Side-chain changes in a minibinder against a clostridial PRC-barrel protein

The surface that the binder covers on its target, a PRC-barrel domain-containing protein from Clostridia, brings together helical segments from near both ends of the chain and the strands and loops beside them. The binder is a helical miniprotein of 63 residues. All structures and effects described here are computed predictions, and none has been checked in the laboratory.

Target sequence: MRNMRLLVGMPVICEGRKLGRVVQAQASDDLTHMIGLFIDAGIRGTRFIPSKDVIMLGEVAILVDSAGQRSERKDCGYPRRALDTEGKRLGAICSANVNEISLNIESLELSTGWLEDILSGRRRVKQFSVTQPGGEVVVIEWEGETE

Starting binder sequence: GEEELVSMAKRAAKNPEFKYLLEALADGTNPYFVKHAMKDATEEEKRLVRRLAKVYARLRRQQ

Computed backbone of the complex, before any changes:
């Protein structure tokens, strides 16, 4: 299980050489899996490495089998806000936890505020589906216990 | 108080992202991560977390 936000700053190694460092991991619009990594490759600029080229999310480095493609974008933009199917705010999606091998998203971490997260923790949503994918706002149906 | 800061640092460290942030701040490492982790924090929140990082570093050394 790897937290996608904790990938930020990790070195990326291709064919035994450091390509750069992770700027951000990008999730699919339906939040089912990681689709790739934005990399700061120094003088090579920003590169995007699709998940199919990721060999391993290591403890100290990420191994990839391609240098990816140059990207005009430097990240995937803004955090997404989550609503339930009744329109109630669930929080901002600040990170996700992925399976280290499949790169499938197994849980989301929702934030209600930066300081509130520190004081009270973040909400983790494990059994969910996105019913209305979108840009800045997504609608989530989730199967957590009610009570 | 100092006791409150210790309690807050211990609670924050239970979340891997905040633990890593406290470590990065205490050690002066990985400015890429620190910048992204704190981009939505107010100046007051930044001051608090830097104090938490100092407390965390002290707790780590006492072990």
């Amino acid at each position: 299980m790897r937290n996608m936000r904790l990938l930020v700053g990790m070195p990326v190694i291709c064919e035994g050489r450091k390509l750069g460092r992770v700027v951000q991991a990008q999730a699919s619009d339906d939040l089912t899996h990681m689709i790739g990594l934005f990399i700061d490759a120094g003088i090579r600029g920003t590169r995007f490495i699709p998940s199919k080229d990721v060999i391993m999310l290591g403890e100290v480095a990420i191994l990839v089998d391609s240098a990816g493609q140059r990207s005009e974008r430097k990240d995937c933009g803004y955090p997404r806000r989550a609503l339930d199917t009744e329109g109630k705010r669930l929080g901002a999606i600040c990170s996700a936890n992925v399976n280290e091998i499949s790169l499938n998203i197994e849980s989301l971490e929702l934030s209600t505020g930066w300081l509130e997260d520190i004081l009270s923790g973040r909400r983790r949503v494990k059994q969910f589906s996105v019913t209305q994918p979108g840009g800045e706002v997504v609608v989530i149906e989730w199967e957590g216990e009610t009570e | 108080g100092e006791e409150e800061l210790v309690s807050m640092a211990k609670r924050a460290a239970k979340n891997p992202e905040f633990k890593y942030l406290l470590e990065a701040l205490a050690d002066g490492t990985n400015p890429y991560f620190v910048k992204h982790a704190m981009k939505d924090a107010t100046e007051e929140e930044k001051r608090l977390v830097r104090r938490l990082a100092k407390v965390y570093a002290r707790l780590r050394r006492q072990q």

The first variant changes the binder's tyrosine 20 to glutamine in helix 2, histidine 36 to valine in helix 3 and arginine 50 to lysine in helix 4. The starting design cannot be placed reliably on the target, so the old residues have no assignable contacts. The predicted effect is positive, and this becomes the best design so far. Gln20 rests against target Leu6, while Val36 touches target Val8 and makes a backbone hydrogen bond to target Arg5. Lys50 has no lasting partner. Valine plausibly suits this nonpolar patch, but the three contributions cannot be separated.

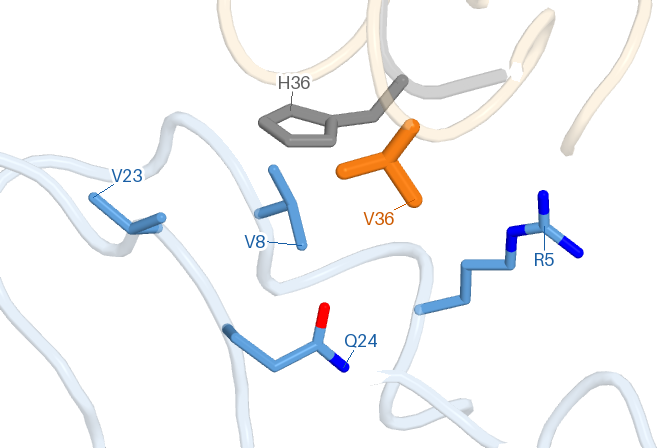
Histidine 36 to valine near target Arg5, Val8, Val23 and Gln24, with the old side chain gray, the new one orange and target residues blue. Each close-up shows one of several predicted models, with close polar atoms joined by dashes; some don't hold up in repeat predictions, and the text doesn't count them.

Next, glutamate 45 is changed to lysine in binder helix 4, where the glutamate lies against target Trp114 and Leu115. Relative to the best design so far, the predicted effect is negative, and Glu45 stays. The variant has no dependable placement. Neither target partner is charged, so these contacts do not explain the cost of reversing the charge.

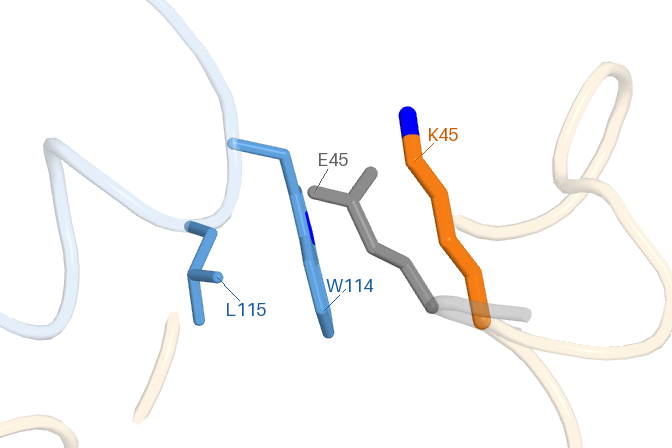
Glutamate 45 to lysine, with target Trp114 and Leu115.

In the binder loop after helix 3, alanine 41, which touches target Trp114, is changed to arginine. The predicted effect is neutral, and the change is not kept. Arg41 still meets that tryptophan. Binder Ala12 and Met38 gain contacts while Ala37 and Glu45 lose some, shifts that may offset each other.

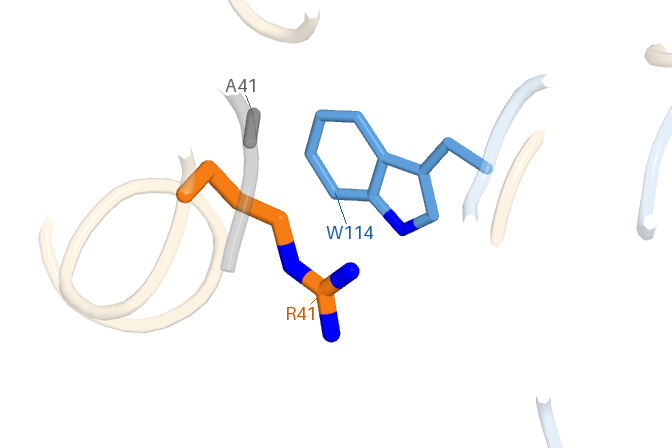
Alanine 41 to arginine beside target Trp114.

Phenylalanine 18 to tyrosine is then combined with glutamate 45 to glutamine. The phenylalanine, in helix 2, contacts target Ile118, and the glutamate contacts target Trp114 and Leu115. Together they have a negative predicted effect and are discarded. The binder's position becomes uncertain. A hydroxyl may be awkward beside isoleucine, or the charge at binder position 45 may matter, as the lysine variant also suggests.

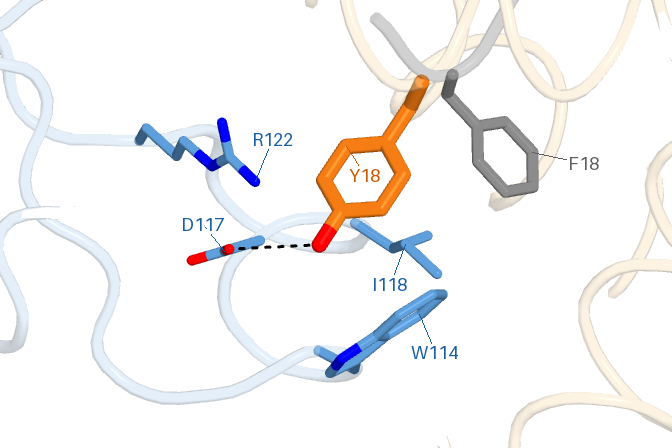
Phenylalanine 18 to tyrosine among target Trp114, Asp117, Ile118 and Arg122.

Another variant changes glutamate 17 to leucine and phenylalanine 33 to histidine. Binder Glu17, in helix 2, forms salt bridges with target Arg5 and Arg122 and touches Leu6; binder Phe33, in helix 3, covers target Leu6 and Val8. The predicted effect is strongly negative, and neither is kept. No reliable complex emerges. Removing a charge partner for the arginines and putting a more polar ring on a hydrophobic patch could both contribute.

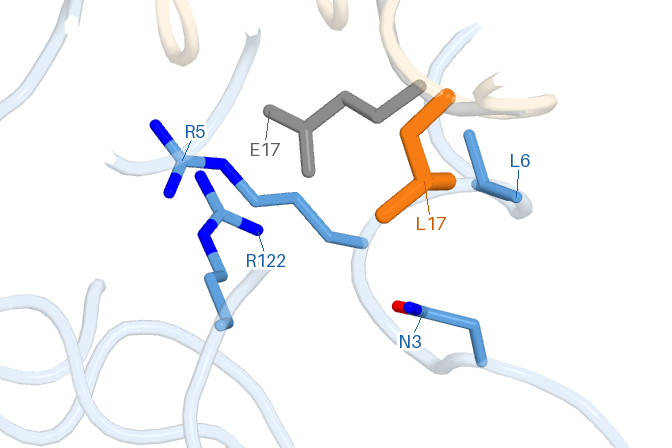
Glutamate 17 to leucine, overlaid on the earlier design's pose, with target Asn3, Arg5, Leu6 and Arg122.

Leucine 48, which leans on target Leu115 from binder helix 4, is changed to lysine. This single change has a strongly negative predicted effect, so Leu48 remains. The binder no longer settles in a clear position, probably because a charged, flexible side chain is a poor substitute in a leucine-to-leucine contact.

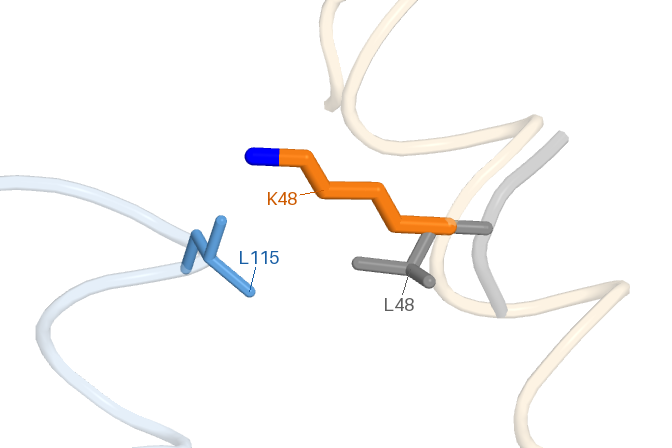
Leucine 48 to lysine opposite target Leu115.

The following variant changes phenylalanine 33 to tyrosine and aspartate 40 to glutamate. The phenylalanine sits on target Leu6 and Val8, and the aspartate, in a loop, only grazes target Trp114. Here the predicted effect is positive, and both changes are carried forward. Tyr33 keeps the ring's contacts and adds target Arg5, while Glu40 forms a salt bridge with that arginine and touches target Pro79. Binder Glu17 gains a hydrogen bond to target Asn3, although the backbone hydrogen bonds of binder Val36 and Ala37 disappear. Both new side chains preserve much of the old chemistry with more reach, and either could account for the gain.

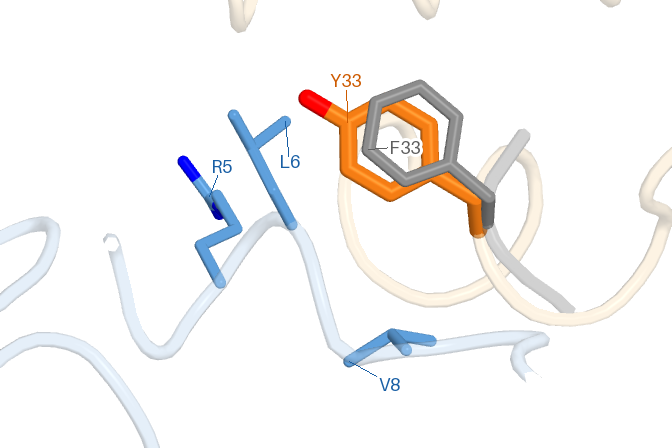
Phenylalanine 33 to tyrosine, with target Arg5, Leu6 and Val8.

On this background, alanine 41, still against target Trp114, is changed to histidine. The predicted effect is negative, and the alanine stays. His41 touches the tryptophan and hydrogen-bonds to it, but binder Glu40 loses its salt bridge to target Arg5. Accommodating the rigid ring may cost the loop more than the new bond returns.

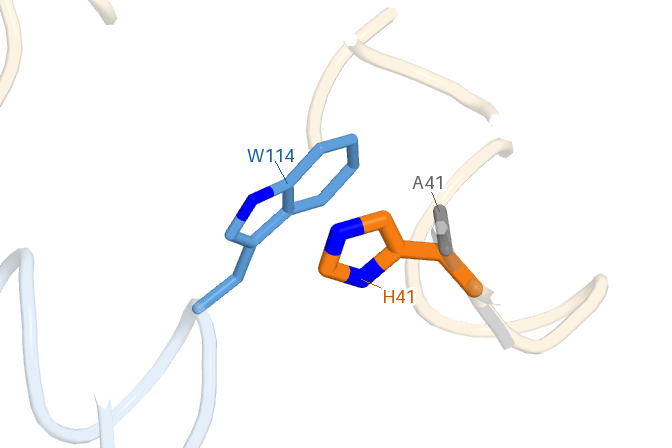
Alanine 41 to histidine beside target Trp114.

Alanine 37 to leucine in helix 3 is paired with leucine 52 to serine in helix 4. The alanine lightly brushes target Arg5 and Trp114, as the leucine does target Ile118. With a strongly negative predicted effect, the pair is dropped. The complex becomes poorly defined, which such light contacts do little to explain. Crowding at binder position 37 or poorer internal packing at 52 is possible.

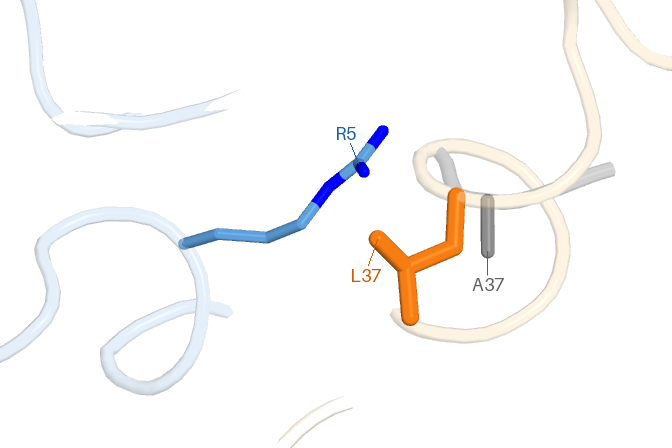
Alanine 37 to leucine, overlaid on the earlier design's pose, near target Arg5.

Within helix 2, phenylalanine 18 is changed to glutamine and glutamine 20 to glutamate. The ring now contacts target Trp114, Asp117 and Ile118, and binder Gln20 contacts target Leu6. The predicted effect is strongly negative, leaving the best design so far unchanged. No trustworthy placement results. A polar amide or a new charge beside largely nonpolar residues could be responsible, since both are costly to shield from water.

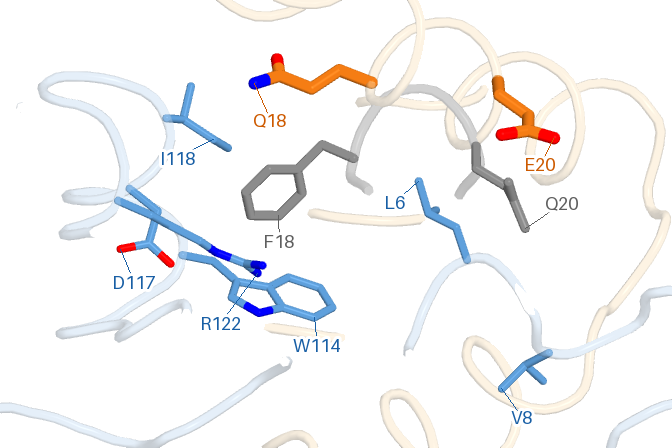
Phenylalanine 18 to glutamine and glutamine 20 to glutamate, overlaid on the earlier design's pose, with target Leu6, Val8, Trp114, Asp117, Ile118 and Arg122.

Arginine 11 to asparagine, alanine 12 to serine and glutamate 17 to glutamine come together. In binder helix 1, Arg11 lies along target Leu119 and hydrogen-bonds to its backbone, and Ala12 touches target Ile118. Binder Glu17 engages target Asn3, Arg5, Leu6 and Arg122. Their joint predicted effect is strongly negative, and none is retained. The binder's orientation is unresolved. Asparagine's shorter reach, serine's polarity and glutamine's inability to form salt bridges are all plausible causes.

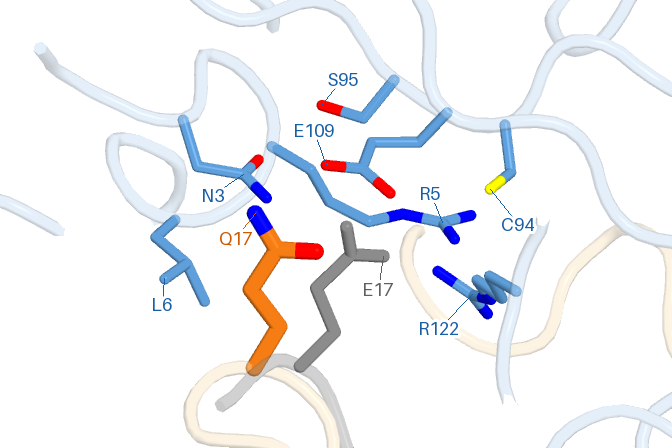
Glutamate 17 to glutamine, overlaid on the earlier design's pose, with target residues including Asn3, Arg5, Leu6, Glu109 and Arg122.

Phenylalanine 18 is next changed to glycine, removing the ring that meets target Trp114, Asp117 and Ile118. The predicted effect is strongly positive, giving a new best design so far. Gly18 scarcely reaches target Ile118, but helix 1 engages more fully: binder Met8 and Ala12 meet target Leu119, and binder Arg11 hydrogen-bonds to target Ser120. The salt bridge from binder Glu40 to target Arg5 is lost. The ring may have held helix 1 away from the target, and tyrosine or glutamine would not free the same space. A residue can thus make contacts and still be worth removing.

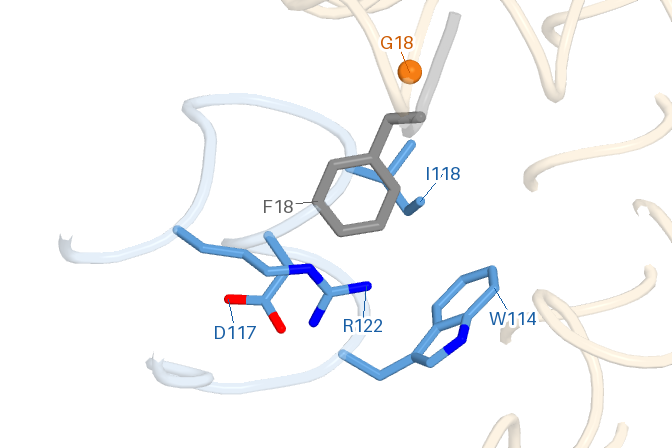
Phenylalanine 18 to glycine among target Trp114, Asp117, Ile118 and Arg122.

Glutamate 40, now only skimming target Pro79 and Trp114, is changed back to aspartate. The predicted effect is negligible, and Glu40 is kept. Asp40 makes the same faint contacts, suggesting that the length of this acid matters little in the present arrangement.

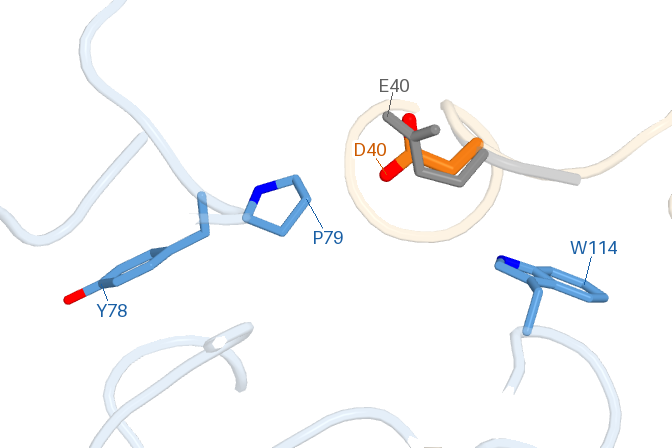
Glutamate 40 to aspartate near target Tyr78, Pro79 and Trp114.

A further variant changes glutamate 17 to leucine, methionine 38 to tryptophan and glutamate 45 to proline. Binder Glu17 bonds with target Asn3, Arg5 and Arg122, though it lies near the like-charged target Glu109; binder Met38, in helix 3, and Glu45 both touch target Trp114. Strongly negative in predicted effect, the combination is set aside. Leu17 lies against target Asp117 and Ile118, and the other new residues still meet target Trp114, but binder Gln20 and Leu21 lose contacts. Likely costs include the missing salt bridges, the tryptophan's bulk and proline's disturbance of a helix.

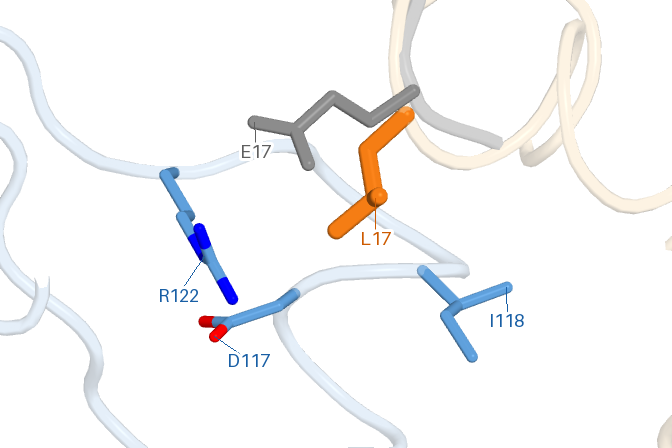
Glutamate 17 to leucine, with the old binder overlaid on the new pose, near target Asp117, Ile118 and Arg122.

Alanine 9 to leucine is tried with glutamine 20 to arginine and glutamate 40 to aspartate. The alanine, in helix 1, has no stable target partner, the glutamine touches target Leu6, and the glutamate grazes target Pro79 and Trp114. The predicted effect is strongly negative, and none is adopted. Arg20 hydrogen-bonds to the backbone of target Leu6, Asp40 forms a salt bridge with target Arg5, and binder Leu9 finds no steady partner. However, binder Glu17 and Asn30 lose hydrogen bonds to target Asn3 and Val8, and binder Tyr32 leaves target Val23. Since aspartate alone is neutral, the added bulk or charge at binder positions 9 and 20 is the likelier cause.

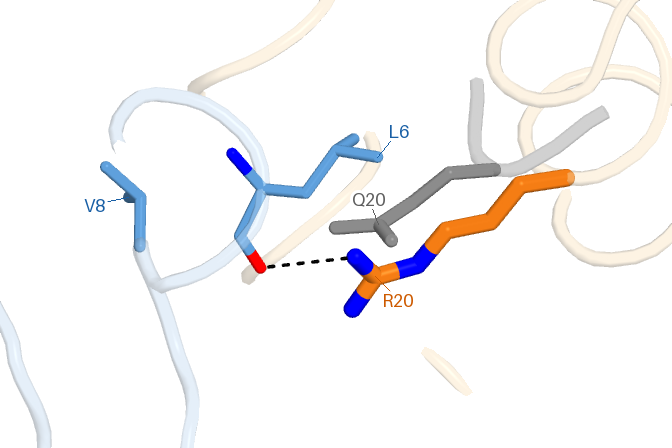
Glutamine 20 to arginine, with target Leu6 and Val8.

Alanine 41, in contact with target Trp114, is then changed to glycine. This has a positive predicted effect and joins the best design so far. Gly41 hardly touches the tryptophan, while binder Arg11 and Gln20 gain hydrogen bonds to the target backbone at Leu119 and Leu6, respectively. Losses include the salt bridge from binder Glu17 to target Arg5. Because arginine was tolerated here and histidine was not, size alone is an unlikely explanation; glycine's backbone freedom may let the helices settle better.

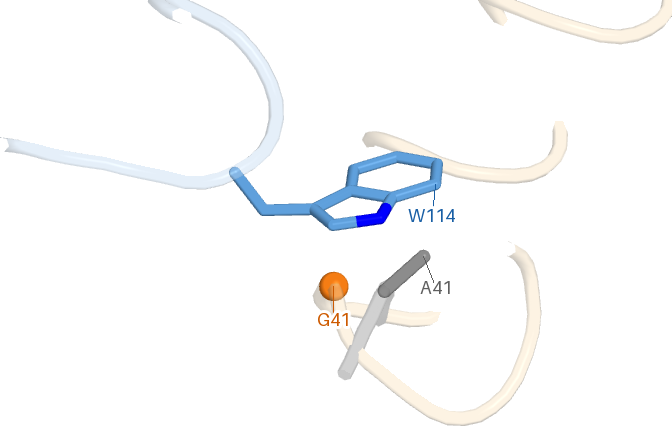
Alanine 41 to glycine beside target Trp114.

In helix 1, alanine 12, which sits against target Ile118 and Leu119, is changed to valine. The predicted effect is strongly negative, and Ala12 stays. The binder cannot be positioned with confidence, suggesting that the site has room for a methyl group but not a branched side chain.

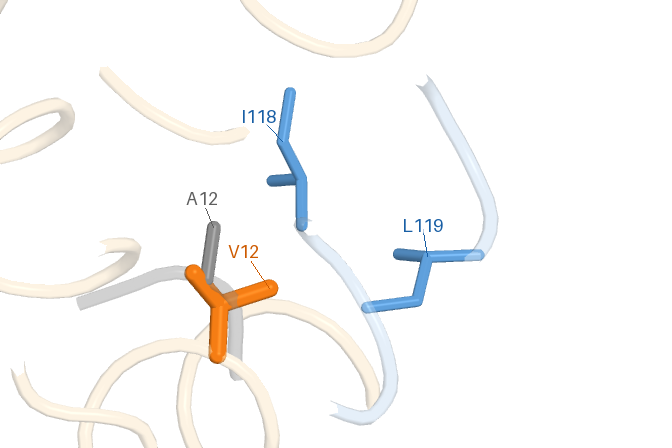
Alanine 12 to valine, with target Ile118 and Leu119.

Arginine 11, which touches target Leu119 and hydrogen-bonds to its backbone, is changed to methionine. The change is not kept, as its predicted effect is strongly negative. Met11 preserves the packing but not the hydrogen bond. Binder Glu17 trades its bonds with target Asn3 and Arg122 for a salt bridge with target Arg124, and binder Gln20 loses its bond to target Leu6. The arginine's polar tip probably helps hold the interface in register.

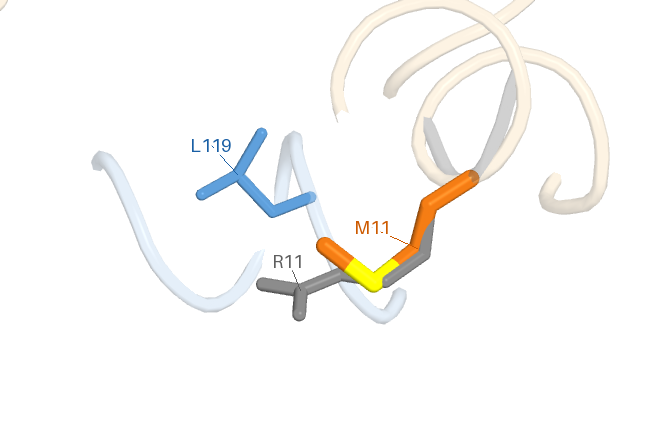
Arginine 11 to methionine, with the old binder overlaid on the new pose, beside target Leu119.

The best design overall is the variant that introduces Gly41, which also carries Gly18, Gln20, Tyr33, Val36, Glu40 and Lys50. Relative to the start, the combined predicted effect is strongly positive, and the interface is modelled with confidence.

Final binder sequence: GEEELVSMAKRAAKNPEGKQLLEALADGTNPYYVKVAMKEGTEEEKRLVKRLAKVYARLRRQQ

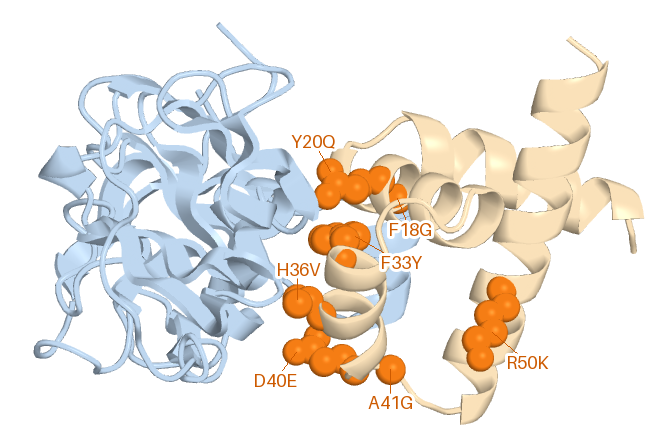
The final complex, with the target pale blue, the binder pale orange and side chains that differ from the start as orange spheres.

The predictions favor close nonpolar packing around the target's Trp114, Leu115, Ile118 and Leu119, supplied by binder Ala12, Leu21, Met38, Leu48 and Val49, with Glu40, Glu45 and Lys46 also lying against the tryptophan. Small residues matter too: alanine at binder position 12 and glycine at 18 and 41. Around target Leu6 and Val8, the favored design places Gln20, an aromatic Tyr33 and a compact Val36, although none was tested alone, while binder Tyr32 extends over target Gly9, Arg21, Val23 and Asp40. The favored polar anchors are binder Arg11, bonded to the backbone of target Leu119, and binder Glu17, paired with target Asn3 and Arg122, though Glu17 was only replaced alongside other changes. Binder Asn15, Gln20 and Asn30 add hydrogen bonds to the target backbone.

In the binder, the predictions disfavor lysine at 45 or 48, a branched side chain at 12, histidine at 41 and a purely nonpolar replacement at 11. With less certainty, they also argue against removing the negative charge at 17 or placing a charge at 20.